# Substitutions in a minibinder against a HEPN domain-containing protein

The surface covered by the binder lay mainly on two helices of a HEPN domain-containing protein from Hyphomicrobiales, together with the loop joining them. It mixed exposed aromatic and aliphatic side chains with polar and acidic ones. All structures and effects on binding described here came from computation rather than measurement.

Target sequence: MKRSGMKHPPKKKHTNKVRKPPVEPLSEDERSALAQQEFDKSVLHLEEAESLSGWGKTPNACAHSAYYAMHHCAAAAILAAGGVGKRKDVPKSHEHVIEHFGKLTESEPGFLGDAGRALSRARTDRDVADYQLERSVSSADAAATTIEARKFVDACAAKWGFTKST

Starting binder, 81 residues: MIGVKQKSGSVLIIDPKTKIIGAEMTSPELEELFEEPSEEDLELVKELFKEIPEESLKKLIKIDVDPEIVKLAEEVLKENQ

The two are predicted to dock like this:
């Protein structure tokens, strides 16, 4: 079993659910709920990264999770900051998120002013970890990125008022 | 290869022979590549869990959605007592 056990039975169908973005404007309540959902995903990824950090067999998996923690947290910040009033403004791609989050935070004091570069560096490490088969991130780099991901998530929660999941 | 699905939607990809652990976001194509684990595979995964620091293994249990994996991890935690 793949999903309820360590593996699932083979599945033969490849049904994709085609999902249309919302055509109408997002209400403030809908946007806030989407932002919190993205933040909650970021916390799940961050906890995974922290559970994988410092162990010699998992630096690539650790770097993967640290990046996705930052990615979803950046998406949450973009949604929470306003100006996302239509489906086209909802963050969809890694490049879209990096660009918009960088612009959102570039004038911020402290860590947030550097957070766009932290997100960009984490994506580069994830690309090494996931897509460059001949290379691996070091355990030290993965651990450092995880520490940055924690700072990233905490700073965004403080700035945009996200609540911790219970 | 063995896939362990996490609450985040990531899948830990475990090769029990090499003990290399990666991660990917799940997809239908990726799920087609996973096989049912043998008893030998489960013993190798349990051996791998013994290499994880205890605090990290406790965190892994909290984020895993797979009851069989949680059970293996809990067995390892009991044996470390």
């Amino acid at each position: 079993m793949k999903r309820s056990g360590m593996k699932h039975p083979p599945k033969k169908k490849h049904t994709n659910k085609v999902r249309k973005p919302p055509v109408e404007p997002l209400s403030e309540d809908e946007r806030s709920a989407l932002a919190q959902q993205e933040f909650d995903k970021s916390v799940l990824h961050l906890e995974e990264a922290e559970s994988l950090s410092g162990w010699g067999k998992t630096p690539n998996a650790c770097a993967h999770s640290a990046y996705y923690a930052m990615h979803h947290c950046a998406a949450a910040a973009i949604l929470a900051a306003g100006g996302v009033g239509k489906r086209k403004d909802v963050p969809k791609s890694h490049e879209h998120v990096i660009e918009h989050f960088g612009k959102l935070t570039e004038s911020e004091p402290g860590f947030l002013g550097d957070a766009g570069r932290a997100l960009s560096r984490a994506r580069t490490d994830r690309d090494v970890a996931d897509y460059q088969l001949e290379r691996s991130v070091s355990s030290a780099d993965a651990a450092a990125t995880t520490i940055e991901a924690r700072k990233f998530v905490d700073a965004c929660a403080a700035k945009w008022g996200f609540t911790k999941s219970t | 290869m063995i896939g362990v699905k996490q609450k985040s939607g990531s899948v830990l990809i475990i090769d029990p022979k090499t003990k290399i652990i990666g991660a990917e976001m799940t997809s239908p194509e990726l799920e087609e590549l996973f096989e049912e684990p043998s008893e030998e595979d489960l013993e190798l995964v349990k051996e791998l869990f013994k290499e994880i620091p205890e605090e990290s293994l406790k965190k892994l249990i909290k984020i895993d959605v797979d009851p069989e994996i949680v059970k293996l991890a809990e067995e390892v935690l009991k044996e470390n007592q």

The starting binder laid its three strands across this surface, while its third helix and the preceding loop met target E48, S51 and W55. Each round made several substitutions in the incumbent, the best design up to that point, and compared the variant with it.

## Round 1: Q6->L/A23->P

Binder Q6, in the first strand, rested on target E48, and binder A23, in the third, lay against target A61 and H64. With these substitutions, predicted binding went down, and the starting design was retained.

No reliable pose emerged. Proline lacks an amide hydrogen and may have distorted the strand, while leucine would have put a nonpolar group beside an acid. Either could have been responsible.

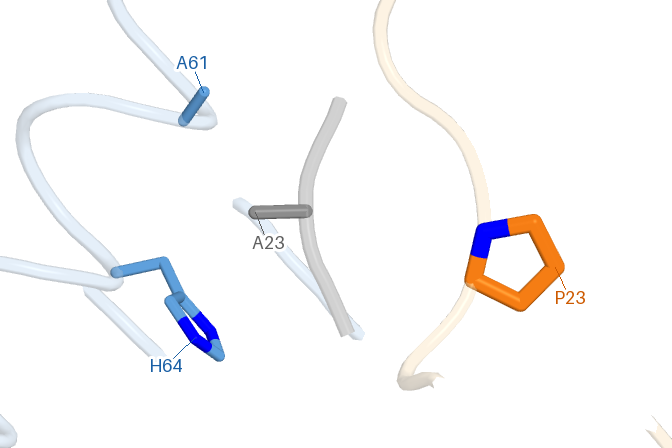
A23->P laid onto the earlier design's pose near target A61 and H64, with the old side chain gray, the new one orange and target residues blue. Throughout, dashed lines are the polar contacts of just the one model drawn; the description keeps to bonds found in a majority of the models.

## Round 2: F34->W/P53->F

Both positions lay in binder loops: F34 had no lasting contact with the target, whereas P53 sat on target W55. Relative to the incumbent, the modelled affinity decreased, and the variant was set aside.

Its placement on the target was uncertain. Removing proline may have loosened the loop beside the target tryptophan, although the larger ring at position 34 could also have disturbed the binder's fold.

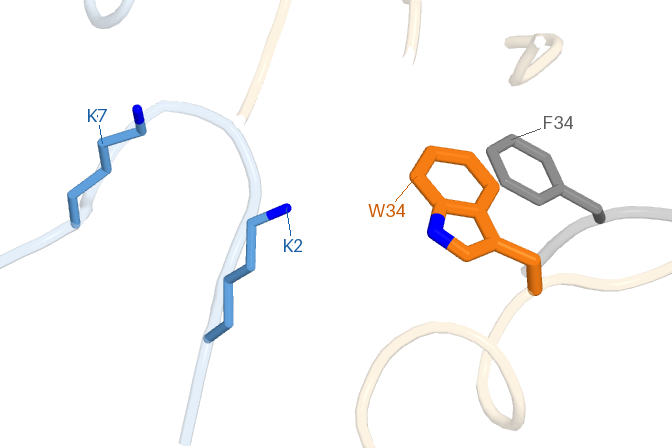
F34->W, shown with target K2 and K7.

## Round 3: I21->L/A23->L/E35->K

In the binder's third strand, I21 touched target W55 and T58 and formed a backbone hydrogen bond with target K57, while A23 faced target A61 and H64. Binder E35, in a loop, made no regular contact. The variant's predicted affinity decreased, leaving the incumbent unchanged.

The complex could not be modelled with confidence. Leucine favors strands less than isoleucine does and is much bulkier than alanine. Together with round 1, this suggested that position 23 tolerated little change from alanine, though neither round tested it alone.

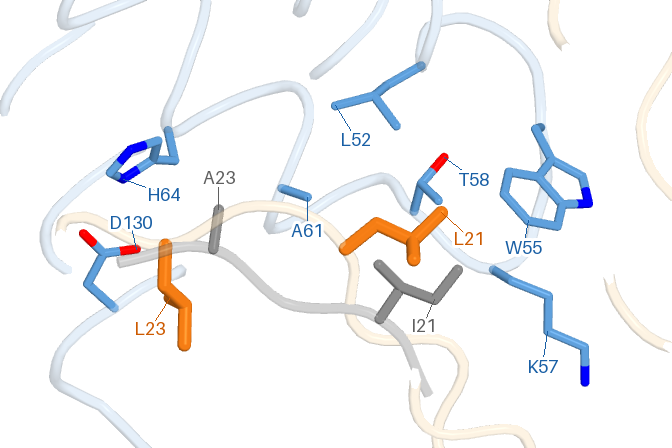
I21->L/A23->L laid onto the earlier design's pose, with target residues including W55, T58, A61 and H64.

## Round 4: K5->L/I20->K/E24->G

Binder K5, in the first strand, did not engage the target. In the third strand, I20 grazed target K57, and E24 stood close to the like charge of target D130. When these substitutions were tried, binding rose according to the model, and the variant became the incumbent.

The pose shifted. Binder K20 lay on target L133, G24 lightly touched target H64, D130 and Y131, and L5 remained out of contact. Target Y131 gained hydrogen bonds to the backbone of binder A23 and M25, along with packing from binder L30, while the bond between binder I21 and target K57 was lost. Removing the glutamate probably relieved repulsion and let the strand approach this target loop, but its share could not be separated from those of the other substitutions.

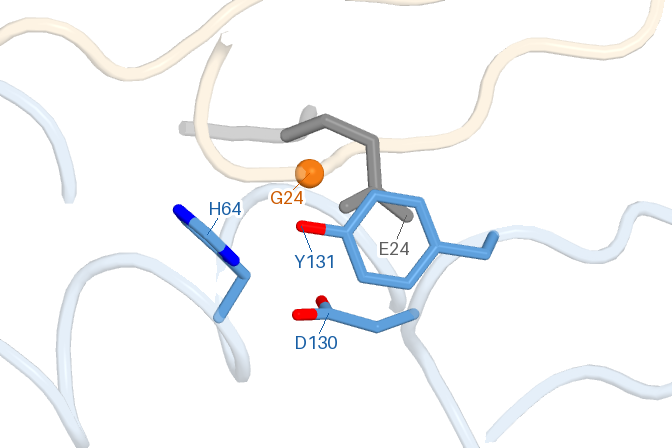
E24->G, shown with target H64, D130 and Y131.

## Round 5: G24->D/L48->A

Binder G24 was now in light contact with target H64, D130 and Y131, and L48, in the binder's second helix, brushed target W55. The variant was predicted to bind worse and was not kept.

It found no dependable pose. Aspartate would have returned a negative charge to the neighborhood of target D130, and alanine may have thinned the hydrophobic cover of target W55.

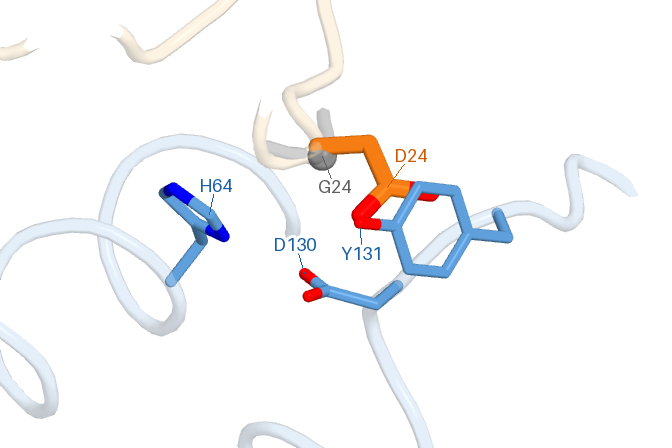
G24->D laid onto the earlier design's pose, with target H64, D130 and Y131.

## Round 6: I21->Y/G24->T/P53->Q

Binder I21 rested on target W55 and T58, G24 lay near target D130 and Y131, and P53 now met target G54. With this combination, computed binding went down sharply, and the incumbent stood.

The variant could not be placed reliably. Tyrosine may have been too large for a site suited to isoleucine, and glutamine would have relaxed the proline loop. Threonine is uncharged, so any harm at position 24 more likely came from crowding, which could also have applied to glutamate and aspartate.

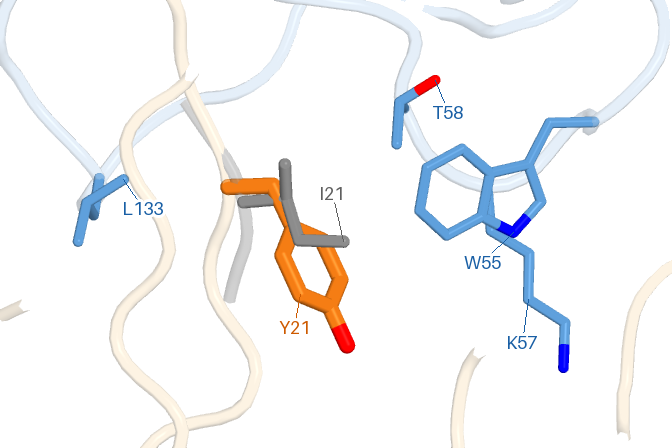
I21->Y laid onto the earlier design's pose, with target W55, K57, T58 and L133.

## Round 7: S10->T/M25->E

Binder S10, in the second strand, hydrogen-bonded to target H64. Binder M25, in the third, lay on target H64 and Y68, with its backbone bonded to target Y131. Against the incumbent, the expected affinity decreased greatly, and both substitutions were discarded.

No trustworthy pose was obtained. Glutamate would have replaced a flexible, nonpolar side chain with a charge against aromatic rings, and threonine's added methyl group may have crowded the target histidine.

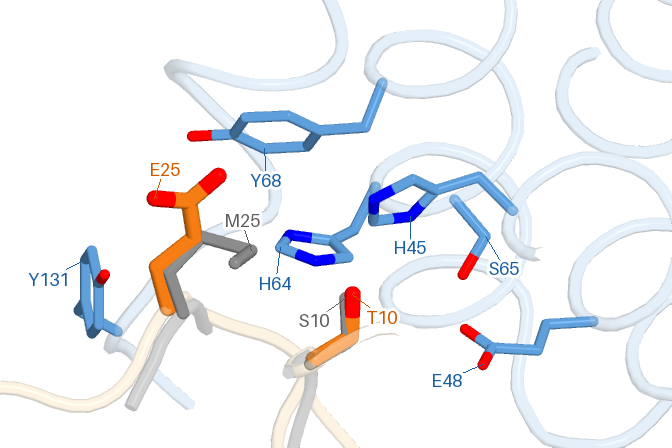
S10->T/M25->E laid onto the earlier design's pose, with target residues including H64, Y68 and Y131.

## Round 8: L60->F/I63->L

Both residues belonged to the binder's third helix, where L60 skimmed target S51 and I63 lay against target E48. The variant's modelled affinity increased, and it replaced the incumbent.

Binder F60 reached target W55, and L63 spanned target E47 and E48. Elsewhere, binder I13 came to rest on target Y131 and L133. Leucine suits a helix better than isoleucine does, and phenylalanine offered aromatic packing, so either might have contributed.

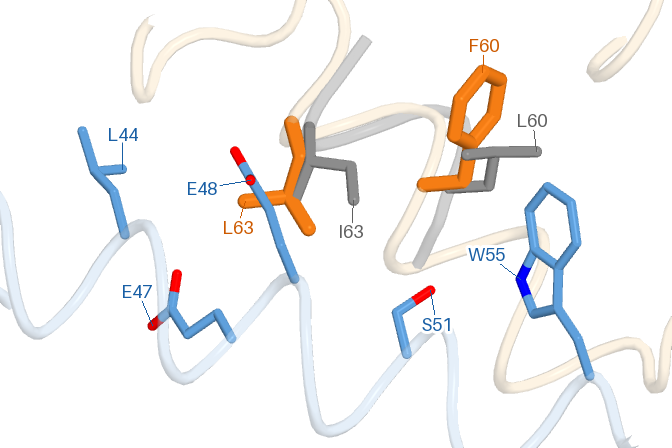
L60->F/I63->L, shown with target L44, E47, E48, S51 and W55.

## Round 9: T26->A/F60->L/D64->T

Binder T26 and D64 lay in loops without stable target contacts, while F60 packed against target W55. On trying these substitutions, binding rose in the model, and the variant was carried forward.

The restored L60 only grazed target S51, and neither A26 nor T64 engaged the target. However, binder F49 gained contact with target W55, and binder S56 with target S51. Phenylalanine at position 60 therefore appeared dispensable, although the contacts did not reveal which substitution produced the gain.

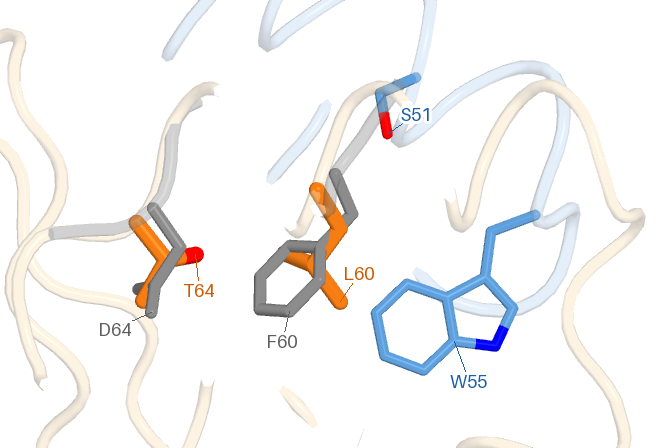
F60->L/D64->T, shown with target S51 and W55.

## Round 10: G3->V/M25->E

Binder G3, in the first strand, had no steady partner on the target, whereas M25 covered target H64 and Y68. The variant was predicted to bind far worse and was rejected.

Binder E25 kept the backbone bond to target Y131 and the packing on target Y68, and even hydrogen-bonded to the latter, but it no longer covered target H64. Binder F49, P53 and S56 also lost packing on target W55, G54 and S51, respectively. Since M25->E had now featured in two large predicted losses, a new hydrogen bond seemed poor compensation for methionine's nonpolar surface, though an effect of V3 was not excluded.

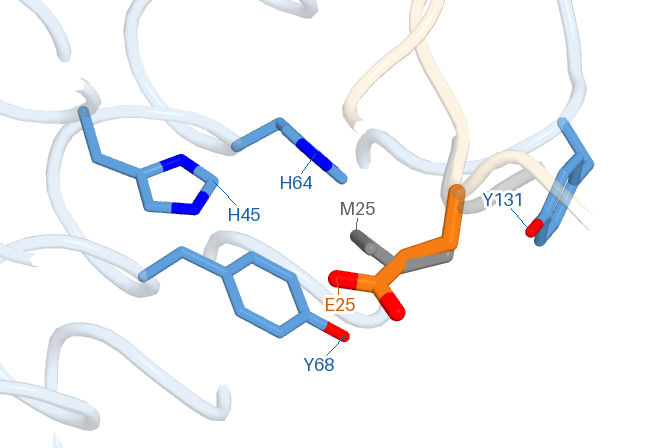
M25->E, shown with target H45, H64, Y68 and Y131.

## Round 11: L12->M/I13->A/E31->K

In the binder's second strand, L12 touched target L52, and I13 lay on target Y131 and L133. Binder E31, in the first helix, had no persistent contact. Predicted binding went down steeply with these substitutions, and none was retained.

The pose was left unresolved. Alanine would have removed most of the hydrophobic surface at position 13, and methionine may have fitted target L52 less snugly than leucine.

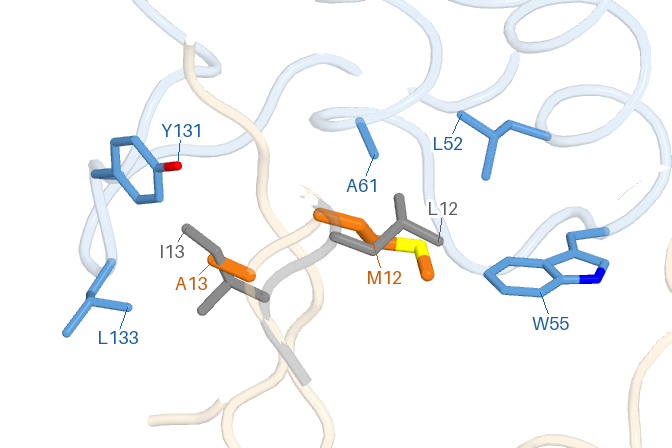
L12->M/I13->A, shown with target L52, W55, A61, Y131 and L133.

## Round 12: S8->D/K20->G/I52->S

Binder S8, in a loop, touched target L44 and H45 and hydrogen-bonded to target E48 through both backbone and side chain. Binder K20 lay along target L133 and formed a salt bridge with target E134, while binder I52 covered target W55. Compared with the incumbent, computed affinity decreased greatly, and the variant was dropped.

There was no convincing pose, and each substitution offered a plausible cause. Aspartate would have faced another acid, glycine could not form the salt bridge, and serine offered little to a tryptophan ring.

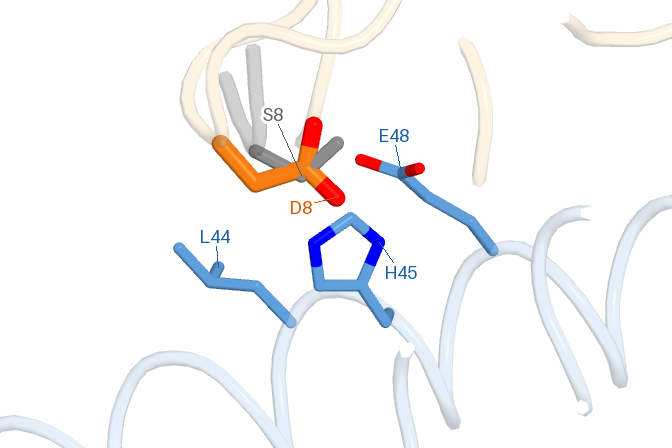
S8->D laid onto the earlier design's pose, with target L44, H45 and E48.

## Round 13: K20->F/L30->F/E51->Y

Binder K20 paired with target E134 and packed on target L133. Binder L30, in the first helix, rested on target Y131, and binder E51, in the second, formed a salt bridge with target K57. The variant's predicted affinity decreased markedly, so the incumbent remained.

None of the new aromatic residues held a contact, and the backbone bond from binder S8 to target E48 disappeared. These sites seemed to favor complementary charge and aliphatic fit over added ring surface.

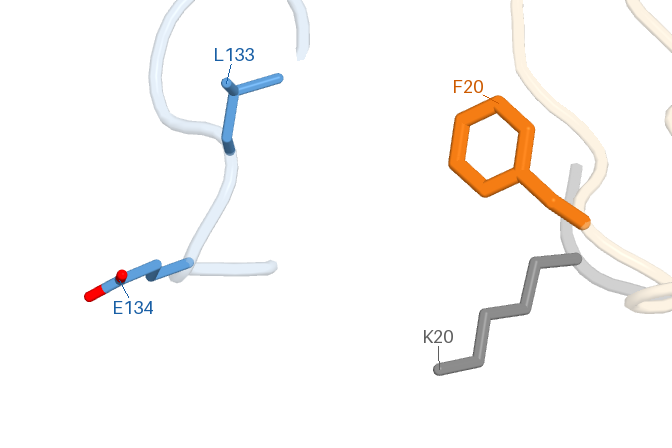
K20->F, shown with target L133 and E134.

## Round 14: E31->V/P53->K/S56->D

Binder E31 did not engage the target, and P53 sat on target G54. Binder S56, in the third helix, packed and hydrogen-bonded with target S51. When this set was tried, modelled binding dropped steeply, and the variant was not adopted.

Neither V31 nor K53 made a steady contact. Binder D56 instead touched target G54 and bonded to the backbone of target W55, while binder L12 lost target L52 and binder F49 lost target W55. The proline and the small serine may have held this region in register, consistent with the earlier variants that replaced P53.

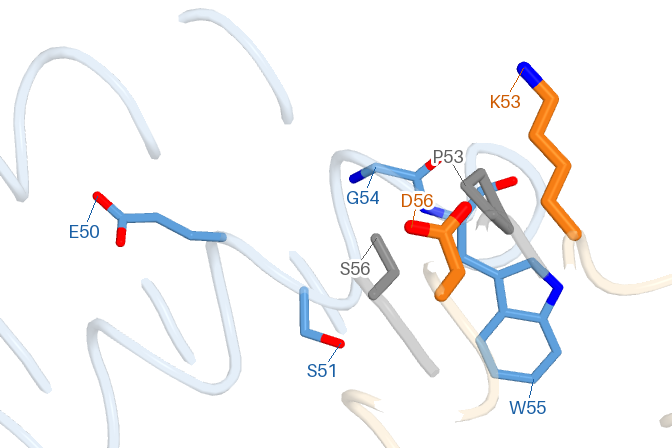
P53->K/S56->D, shown with target E50, S51, G54 and W55.

## Round 15: L5->F/I13->E/E36->D

Binder L5, in the first strand, and E36, in a loop, had no stable target contacts in the incumbent, while I13 packed on target Y131 and L133. The variant was predicted to bind worse and was set aside.

None of the new residues engaged the target, and binder S8 lost its backbone bond to target E48. Like alanine in round 11, glutamate at position 13 probably failed to supply the hydrophobic surface this patch required.

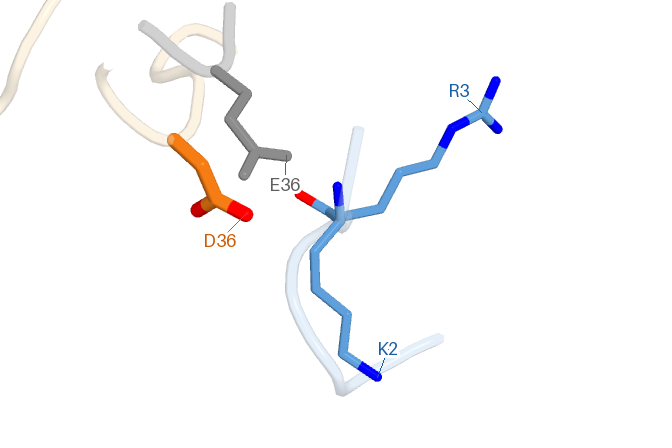
E36->D, shown with target K2 and R3.

## The final design and the preferences of the target

The best design overall came from round 9 and carried K5->L/I20->K/E24->G/T26->A/I63->L/D64->T. It was predicted to bind far better than the starting design, with a confidently modelled interface.

Final binder: MIGVLQKSGSVLIIDPKTKKIGAGMASPELEELFEEPSEEDLELVKELFKEIPEESLKKLIKLTVDPEIVKLAEEVLKENQ

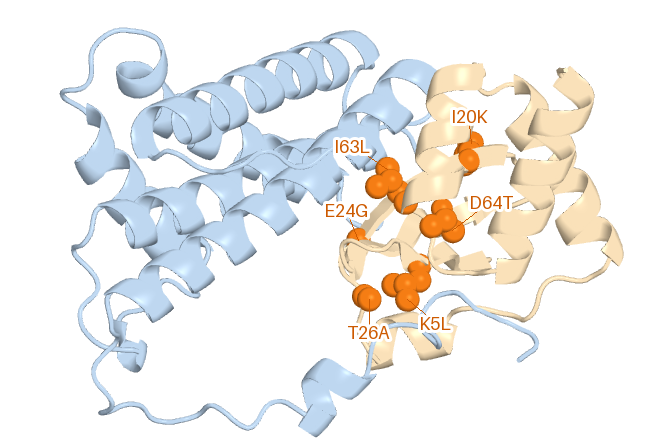
The whole final complex, with the target pale blue, the binder pale orange and side chains that differ from the start as orange spheres.

No substitution was tested alone, so the target's preferences remained inferences. The predictions favored a third strand lying close to target Y131, with alanine at binder position 23, glycine at 24 and methionine at 25, the last covering target H64 and Y68. They also favored hydrophobic side chains at binder I13 and L30 against target Y131, L12 against target L52, and I21, L48, F49 and I52 around target W55, with P53 beside target G54 and L63 across target E47 and E48.

Among polar contacts, the favored arrangement had serines at binder positions 8, 10 and 56, bonded to target E48, H64 and S51, respectively. Binder K20, E51 and K59 supplied opposite charges to target E134, K57 and E50. The predictions argued against acids near target E48 or D130, charges at binder positions 13 and 25, added bulk at 21, 23 and 24, aromatic replacements for the charged pairs, and loss of the proline at 53.